# Side-chain swaps in a minibinder for a protocadherin

Our target is protocadherin beta-17-like isoform X1, from Gigantopelta aegis.

Target sequence: MFHNIMEVLRVMLTVVVVTRAVRSEDHVPMFTSMGHHHKFTVAENSPVGTVIGQIMATDQDGARNLTFDTADNDTATLIRIVNVRKSGKQITADLALKTLVDRDFAPSNRHIHISVTDGQYKAISRYVLVITDMNDNAPMFTQHEYKVTVLHSLPMHSVVLIVIATDPDATFGGRVSYSIQTDDLFAYQAFRVNQYTGMITLHSPLLTHRHTLLHFNVIATDGGGLSSSAKVIIHVQ

Starting binder: DDDDEDEEEEAAFTKWVEDVVSMLMPTLPPQLKHVKEEDLVRELKKEAGPNDVGKVAEKVQELLKVIRELRQ

Every structure and binding outcome here is computed rather than measured.

## Trial 1: Ala57 to Gln

Applied to this binder, swapping Ala57 to Gln is predicted to be detrimental to binding. In helix 3, Ala57 rests against the target's Ile162 and Ile164. Glutamine keeps both contacts and adds a hydrogen bond to the target's Thr197 backbone, but binder Arg68 loses touch with target Val150. Perhaps there is little room here, so we keep the starting design as the reference.

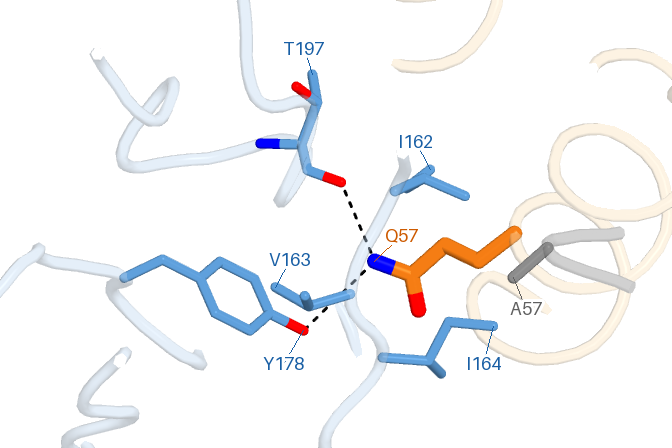
Ala57 to Gln, old side chain gray and new orange, with target residues including Ile162, Ile164 and Thr197 in blue. Dashes in these pictures mark polar contacts in a single prediction; the discussion ignores those that don't recur across predictions.

## Trial 2: Asp19 to Glu

The Asp19 to Glu variant shows essentially unchanged predicted binding. From helix 1, aspartate only grazes the target's Thr197. The longer glutamate settles against it, to no clear benefit.

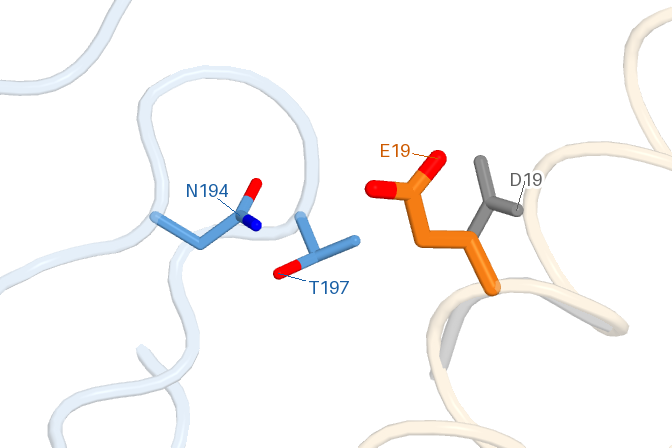
Asp19 to Glu, with target Asn194 and Thr197.

## Trial 3: Glu9 to Gly, Met23 to Arg, Leu64 to Glu

With Glu9 to Gly, Met23 to Arg and Leu64 to Glu introduced, predicted affinity falls sharply. No reliable bound arrangement emerges. In the reference, Glu9 has no consistent partner, Met23 lies against the target's Asn194, Thr197 and Met199, and Leu64 covers its Val159 and Leu161. Two greasy contacts become charged at once, and this trial cannot apportion the blame.

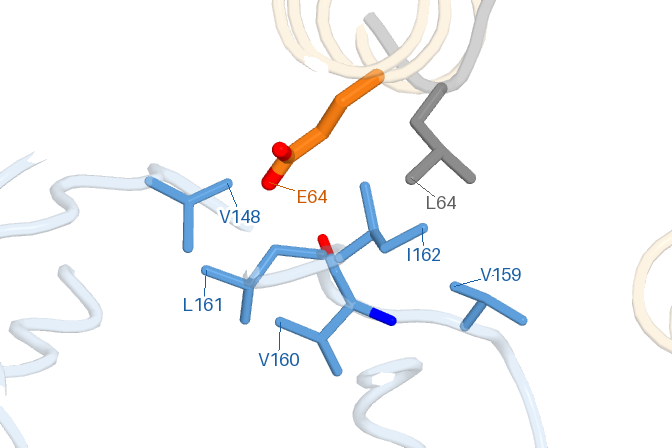
Leu64 to Glu, overlaid on the earlier pose, with target Val159, Leu161 and Ile162.

## Trial 4: Phe13 to Thr

Swapping Phe13 to Thr is predicted to harm binding. Neither side chain holds a steady target contact, yet the binder shifts, and its Thr27 loses a hydrogen bond to the target's Val159 backbone. The effect looks indirect: perhaps the ring helps position helix 1.

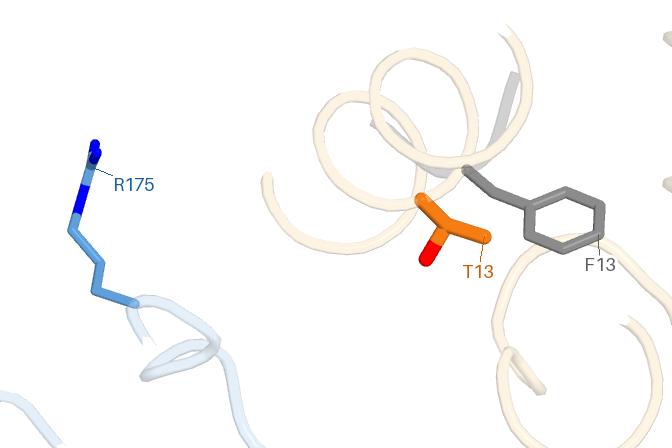
Phe13 to Thr, with target Arg175.

## Trial 5: Phe13 to Tyr

The Phe13 to Tyr variant shows about the same predicted binding as the reference. Tyrosine picks up the target's Phe172, while binder Arg71 lets go of target Pro155. Set beside threonine, this suggests that an aromatic ring matters here. Phe13 stays.

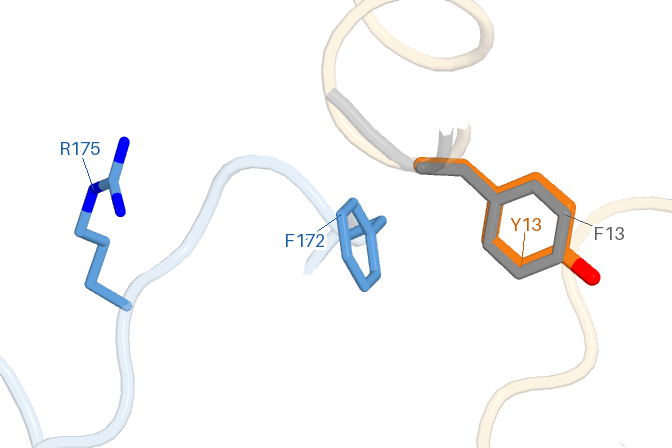
Phe13 to Tyr, with target Phe172 and Arg175.

## Trial 6: Val20 to Trp

With Val20 to Trp introduced, predicted affinity drops steeply. Valine nestles among the target's Ile162, Thr197 and Met199, whereas tryptophan gives no trustworthy complex. Both are hydrophobic, so the likely problem is size.

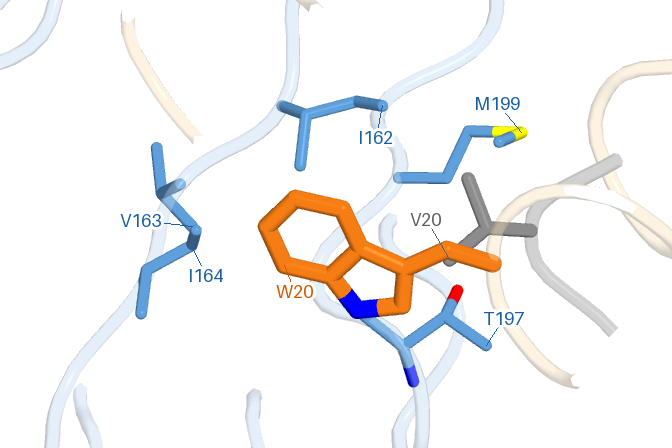
Val20 to Trp, with target Ile162, Thr197 and Met199.

## Trial 7: Leu64 to Glu

Applied alone, Leu64 to Glu is predicted to be severely detrimental. Leucine's fit against the target's Val159 and Leu161 gives way to an uncertain pose, probably because burying a charge against hydrocarbon is costly. This swap would suffice to explain trial 3, though that does not clear the other two.

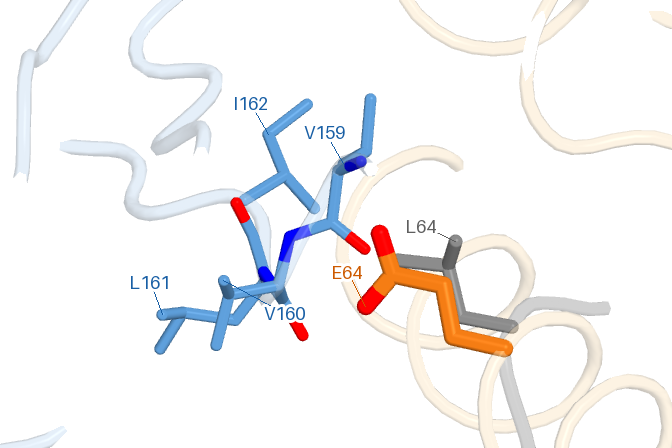
Leu64 to Glu, overlaid on the earlier pose, with target Val159 through Ile162.

## Trial 8: Arg68 to Glu

The Arg68 to Glu variant shows little change in predicted binding. Arginine hydrogen-bonds to the target backbone at Thr149 and Val160 and touches Val150. Glutamate keeps Val150 and instead meets Leu151, bonding to its backbone. Binder Trp16 and Gln61 shed some contacts, yet the charge reversal is tolerated.

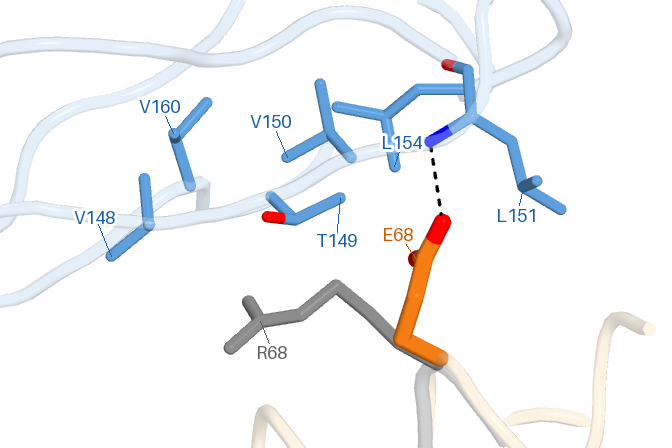
Arg68 to Glu, with target Thr149, Val150, Leu151 and Val160.

## Trial 9: Ala57 to Lys

With Ala57 to Lys introduced, predicted affinity falls a long way. Lysine retains the target's Ile162 and Ile164 and adds hydrogen bonds to Tyr178 and the Thr197 backbone. But look elsewhere: binder Trp16 loses target Ile164 and its bond to Tyr196, and binder Arg68 loses its bond to target Thr149. As with glutamine, a long side chain seems to unsettle the wider fit.

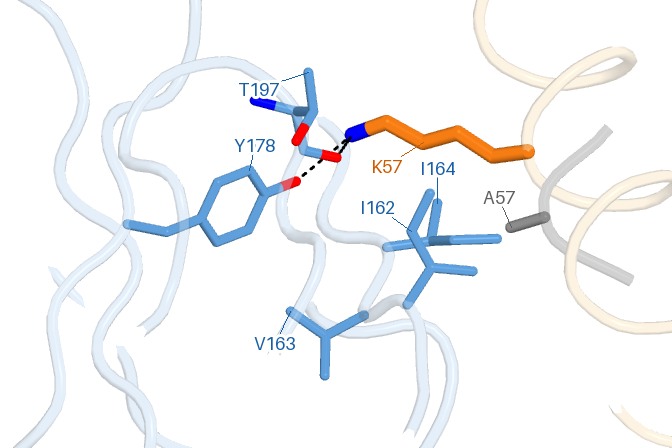
Ala57 to Lys, with target Ile162, Ile164, Tyr178 and Thr197.

## Trial 10: Leu64 to His

Swapping Leu64 to His is predicted to be very damaging. Where leucine covers the target's Val159 and Leu161, histidine yields no dependable pose. It is usually uncharged, so this patch appears to dislike polarity as well as charge.

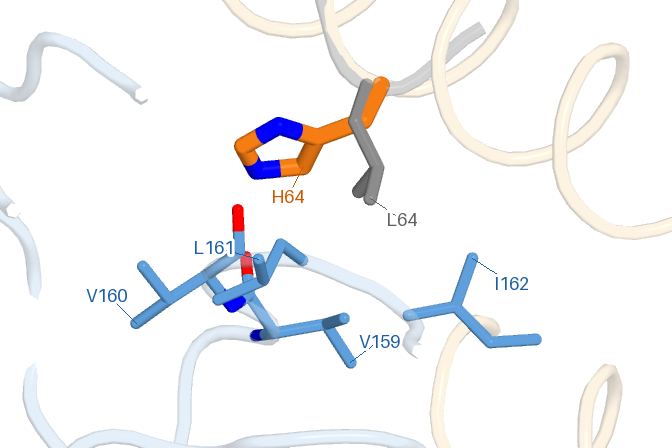
Leu64 to His, overlaid on the earlier pose, with target Val159 through Ile162.

## Trial 11: Ala57 to Gly

The Ala57 to Gly variant shows better predicted binding. Without the methyl group, this position only brushes the target's Ile162 and Ile164. Binder Trp16 also loses target Thr197, and binder Arg71 loses target Pro155. Fewer contacts cannot explain the gain, but glutamine, lysine and glycine together suggest that helix 3 needs clearance here. This becomes the reference.

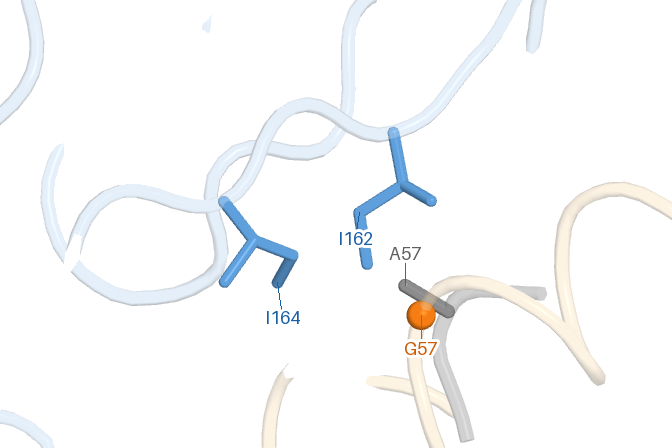
Ala57 to Gly, with target Ile162 and Ile164.

## Trial 12: Gln61 to Asn

With Gln61 to Asn introduced, predicted affinity rises. Asparagine keeps the hydrogen bond to the target's Ile162 backbone but no longer presses against that residue. Binder Trp16 now meets Ile162, though it loses its bond to target Tyr196, and binder Val53 gains target Ile164. The shorter amide may let the helices seat more closely. We carry it forward.

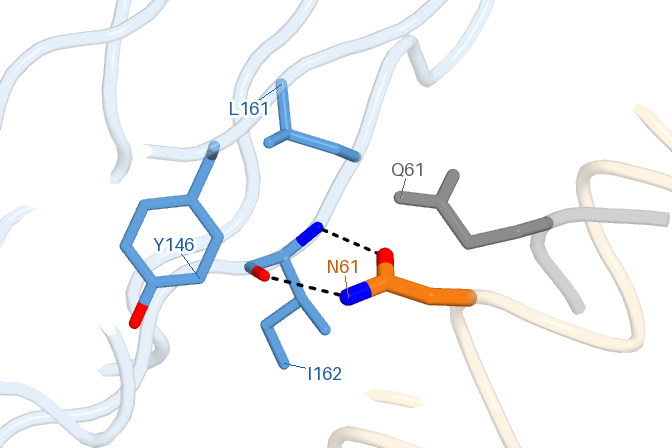
Gln61 to Asn, with target Tyr146, Leu161 and Ile162.

## Trial 13: Asp19 to Ala, Leu24 to Ile, Thr27 to Asn

Applied together, Asp19 to Ala, Leu24 to Ile and Thr27 to Asn are predicted to benefit binding. Ala19 trades a glancing contact with the target's Thr197 for packing against Tyr196, and Ile24 keeps leucine's contact with target Met199. Asn27 stays against target Ser158 and Val159, adding a bond to the Val159 backbone that threonine lacks in the current reference. Binder Arg68 loses target Val150. We cannot credit any one swap, and all three enter the reference.

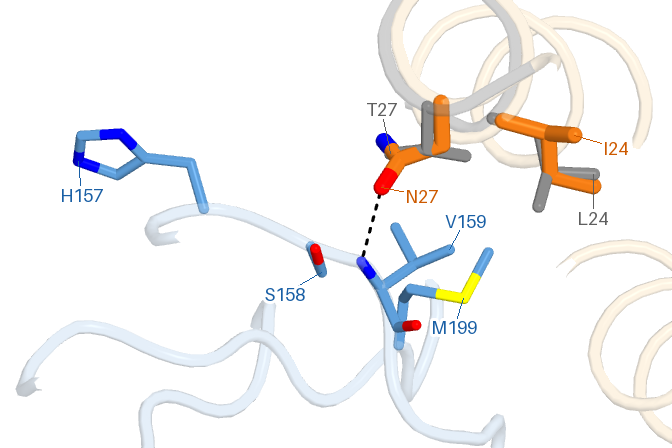
Thr27 to Asn and Leu24 to Ile, with target Ser158, Val159 and Met199.

## Trial 14: Glu9 to Phe, Arg71 to Leu, Gln72 to Met

The variant with Glu9 to Phe, Arg71 to Leu and Gln72 to Met shows poorer predicted binding. By now Glu9 touches the target's Thr171 and Phe172, bonding to the latter's backbone; phenylalanine keeps only Thr171. Leu71 gives up arginine's bond to target Ser158 and just skims Leu151, which Met72 contacts as glutamine does. Binder Pro50 also loses target Phe172. The missing hydrogen bonds may matter, but no swap is isolated.

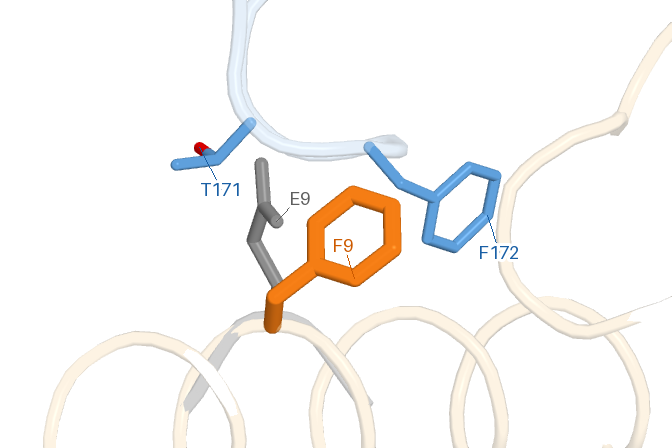
Glu9 to Phe, with target Thr171 and Phe172.

## Trial 15: Met23 to Glu

With Met23 to Glu introduced, predicted affinity holds steady. Methionine lies against the target's Asn194, Thr197 and Met199. Glutamate still touches Asn194 and Met199, and hydrogen-bonds to Asn194 and Thr197. Those polar partners presumably compensate for the charge. We keep Met23.

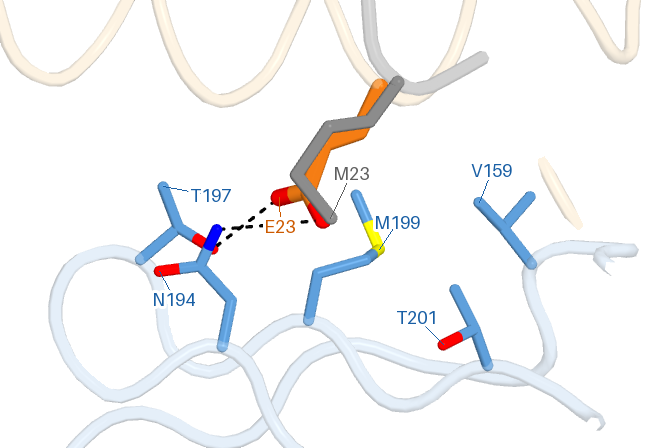
Met23 to Glu, with target Asn194, Thr197 and Met199.

## Trial 16: Arg68 to Tyr

Swapping Arg68 to Tyr is predicted to be neutral. Arginine's bonds to the target backbone at Thr149 and Val160 give way to packing along Thr149, Val150 and Leu151, plus a bond to Gln237. Binder Gln72 loses target Leu151. As with glutamate, the trade seems roughly even, and Arg68 stays.

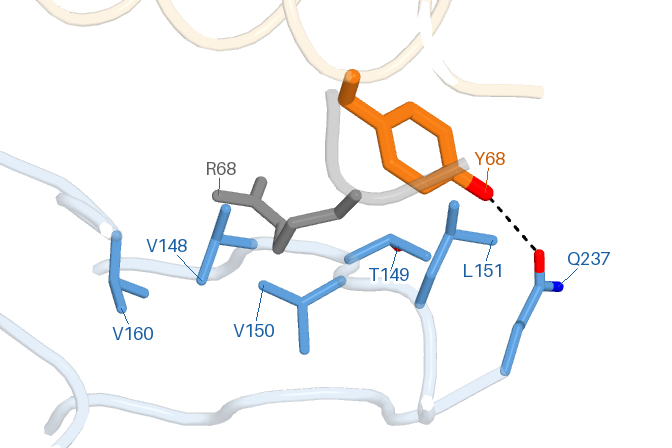
Arg68 to Tyr, with target Thr149, Val150, Leu151 and Gln237.

## Trial 17: Val60 to Ser

The Val60 to Ser variant shows far poorer predicted binding. Valine sits against the target's Ile162, while serine holds no lasting contact. The pose shifts, and binder Trp16 and Ala19 both lose target Tyr196. This small hydrophobic contact apparently steadies much more than itself.

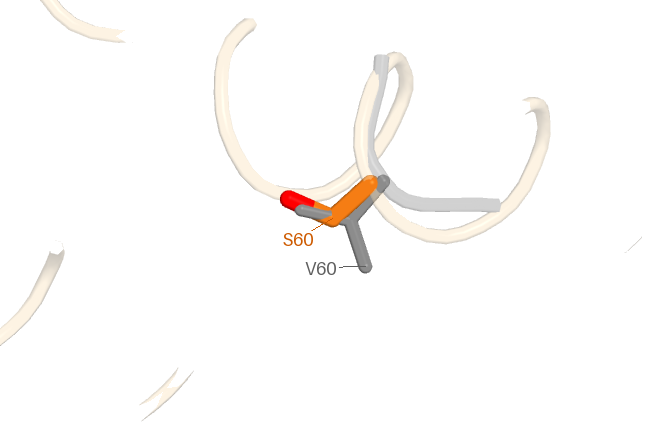
Val60 to Ser, with the old binder overlaid on the new pose and no target residue near enough to draw.

## What this target wants

The best design comes from trial 13 and carries Ala19, Ile24, Asn27, Gly57 and Asn61. Its modelled interface is confident, and its predicted binding is far better than at the start.

Final binder: DDDDEDEEEEAAFTKWVEAVVSMIMPNLPPQLKHVKEEDLVRELKKEAGPNDVGKVGEKVNELLKVIRELRQ

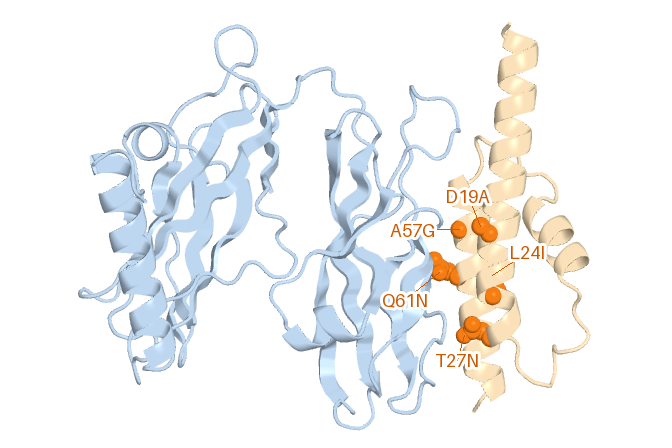
The final complex, target pale blue and binder pale orange, with side chains that differ from the start as orange spheres.

The predictions favor a compact hydrophobic center, with binder Val20 and Val60 against target Ile162, and binder Leu64 against target Val159 and Leu161. Binder Trp16, never swapped, spans target Ile162, Ile164, Phe172 and Tyr196. Nearby, the binder does best with glycine at 57 and an aromatic ring at 13.

Around that center, the predictions favor a short amide at binder position 61, bonding to the target's Ile162 backbone. Ala19, Ile24 and Asn27 are supported only as a set, and positions 23 and 68 tolerate quite different chemistry.

They argue against bulk at 20, long side chains at 57, polar residues at 60 or 64, and making 9, 71 and 72 hydrophobic together. Above all, they favor preserving the fit of both helices over adding a hydrogen bond that disturbs it.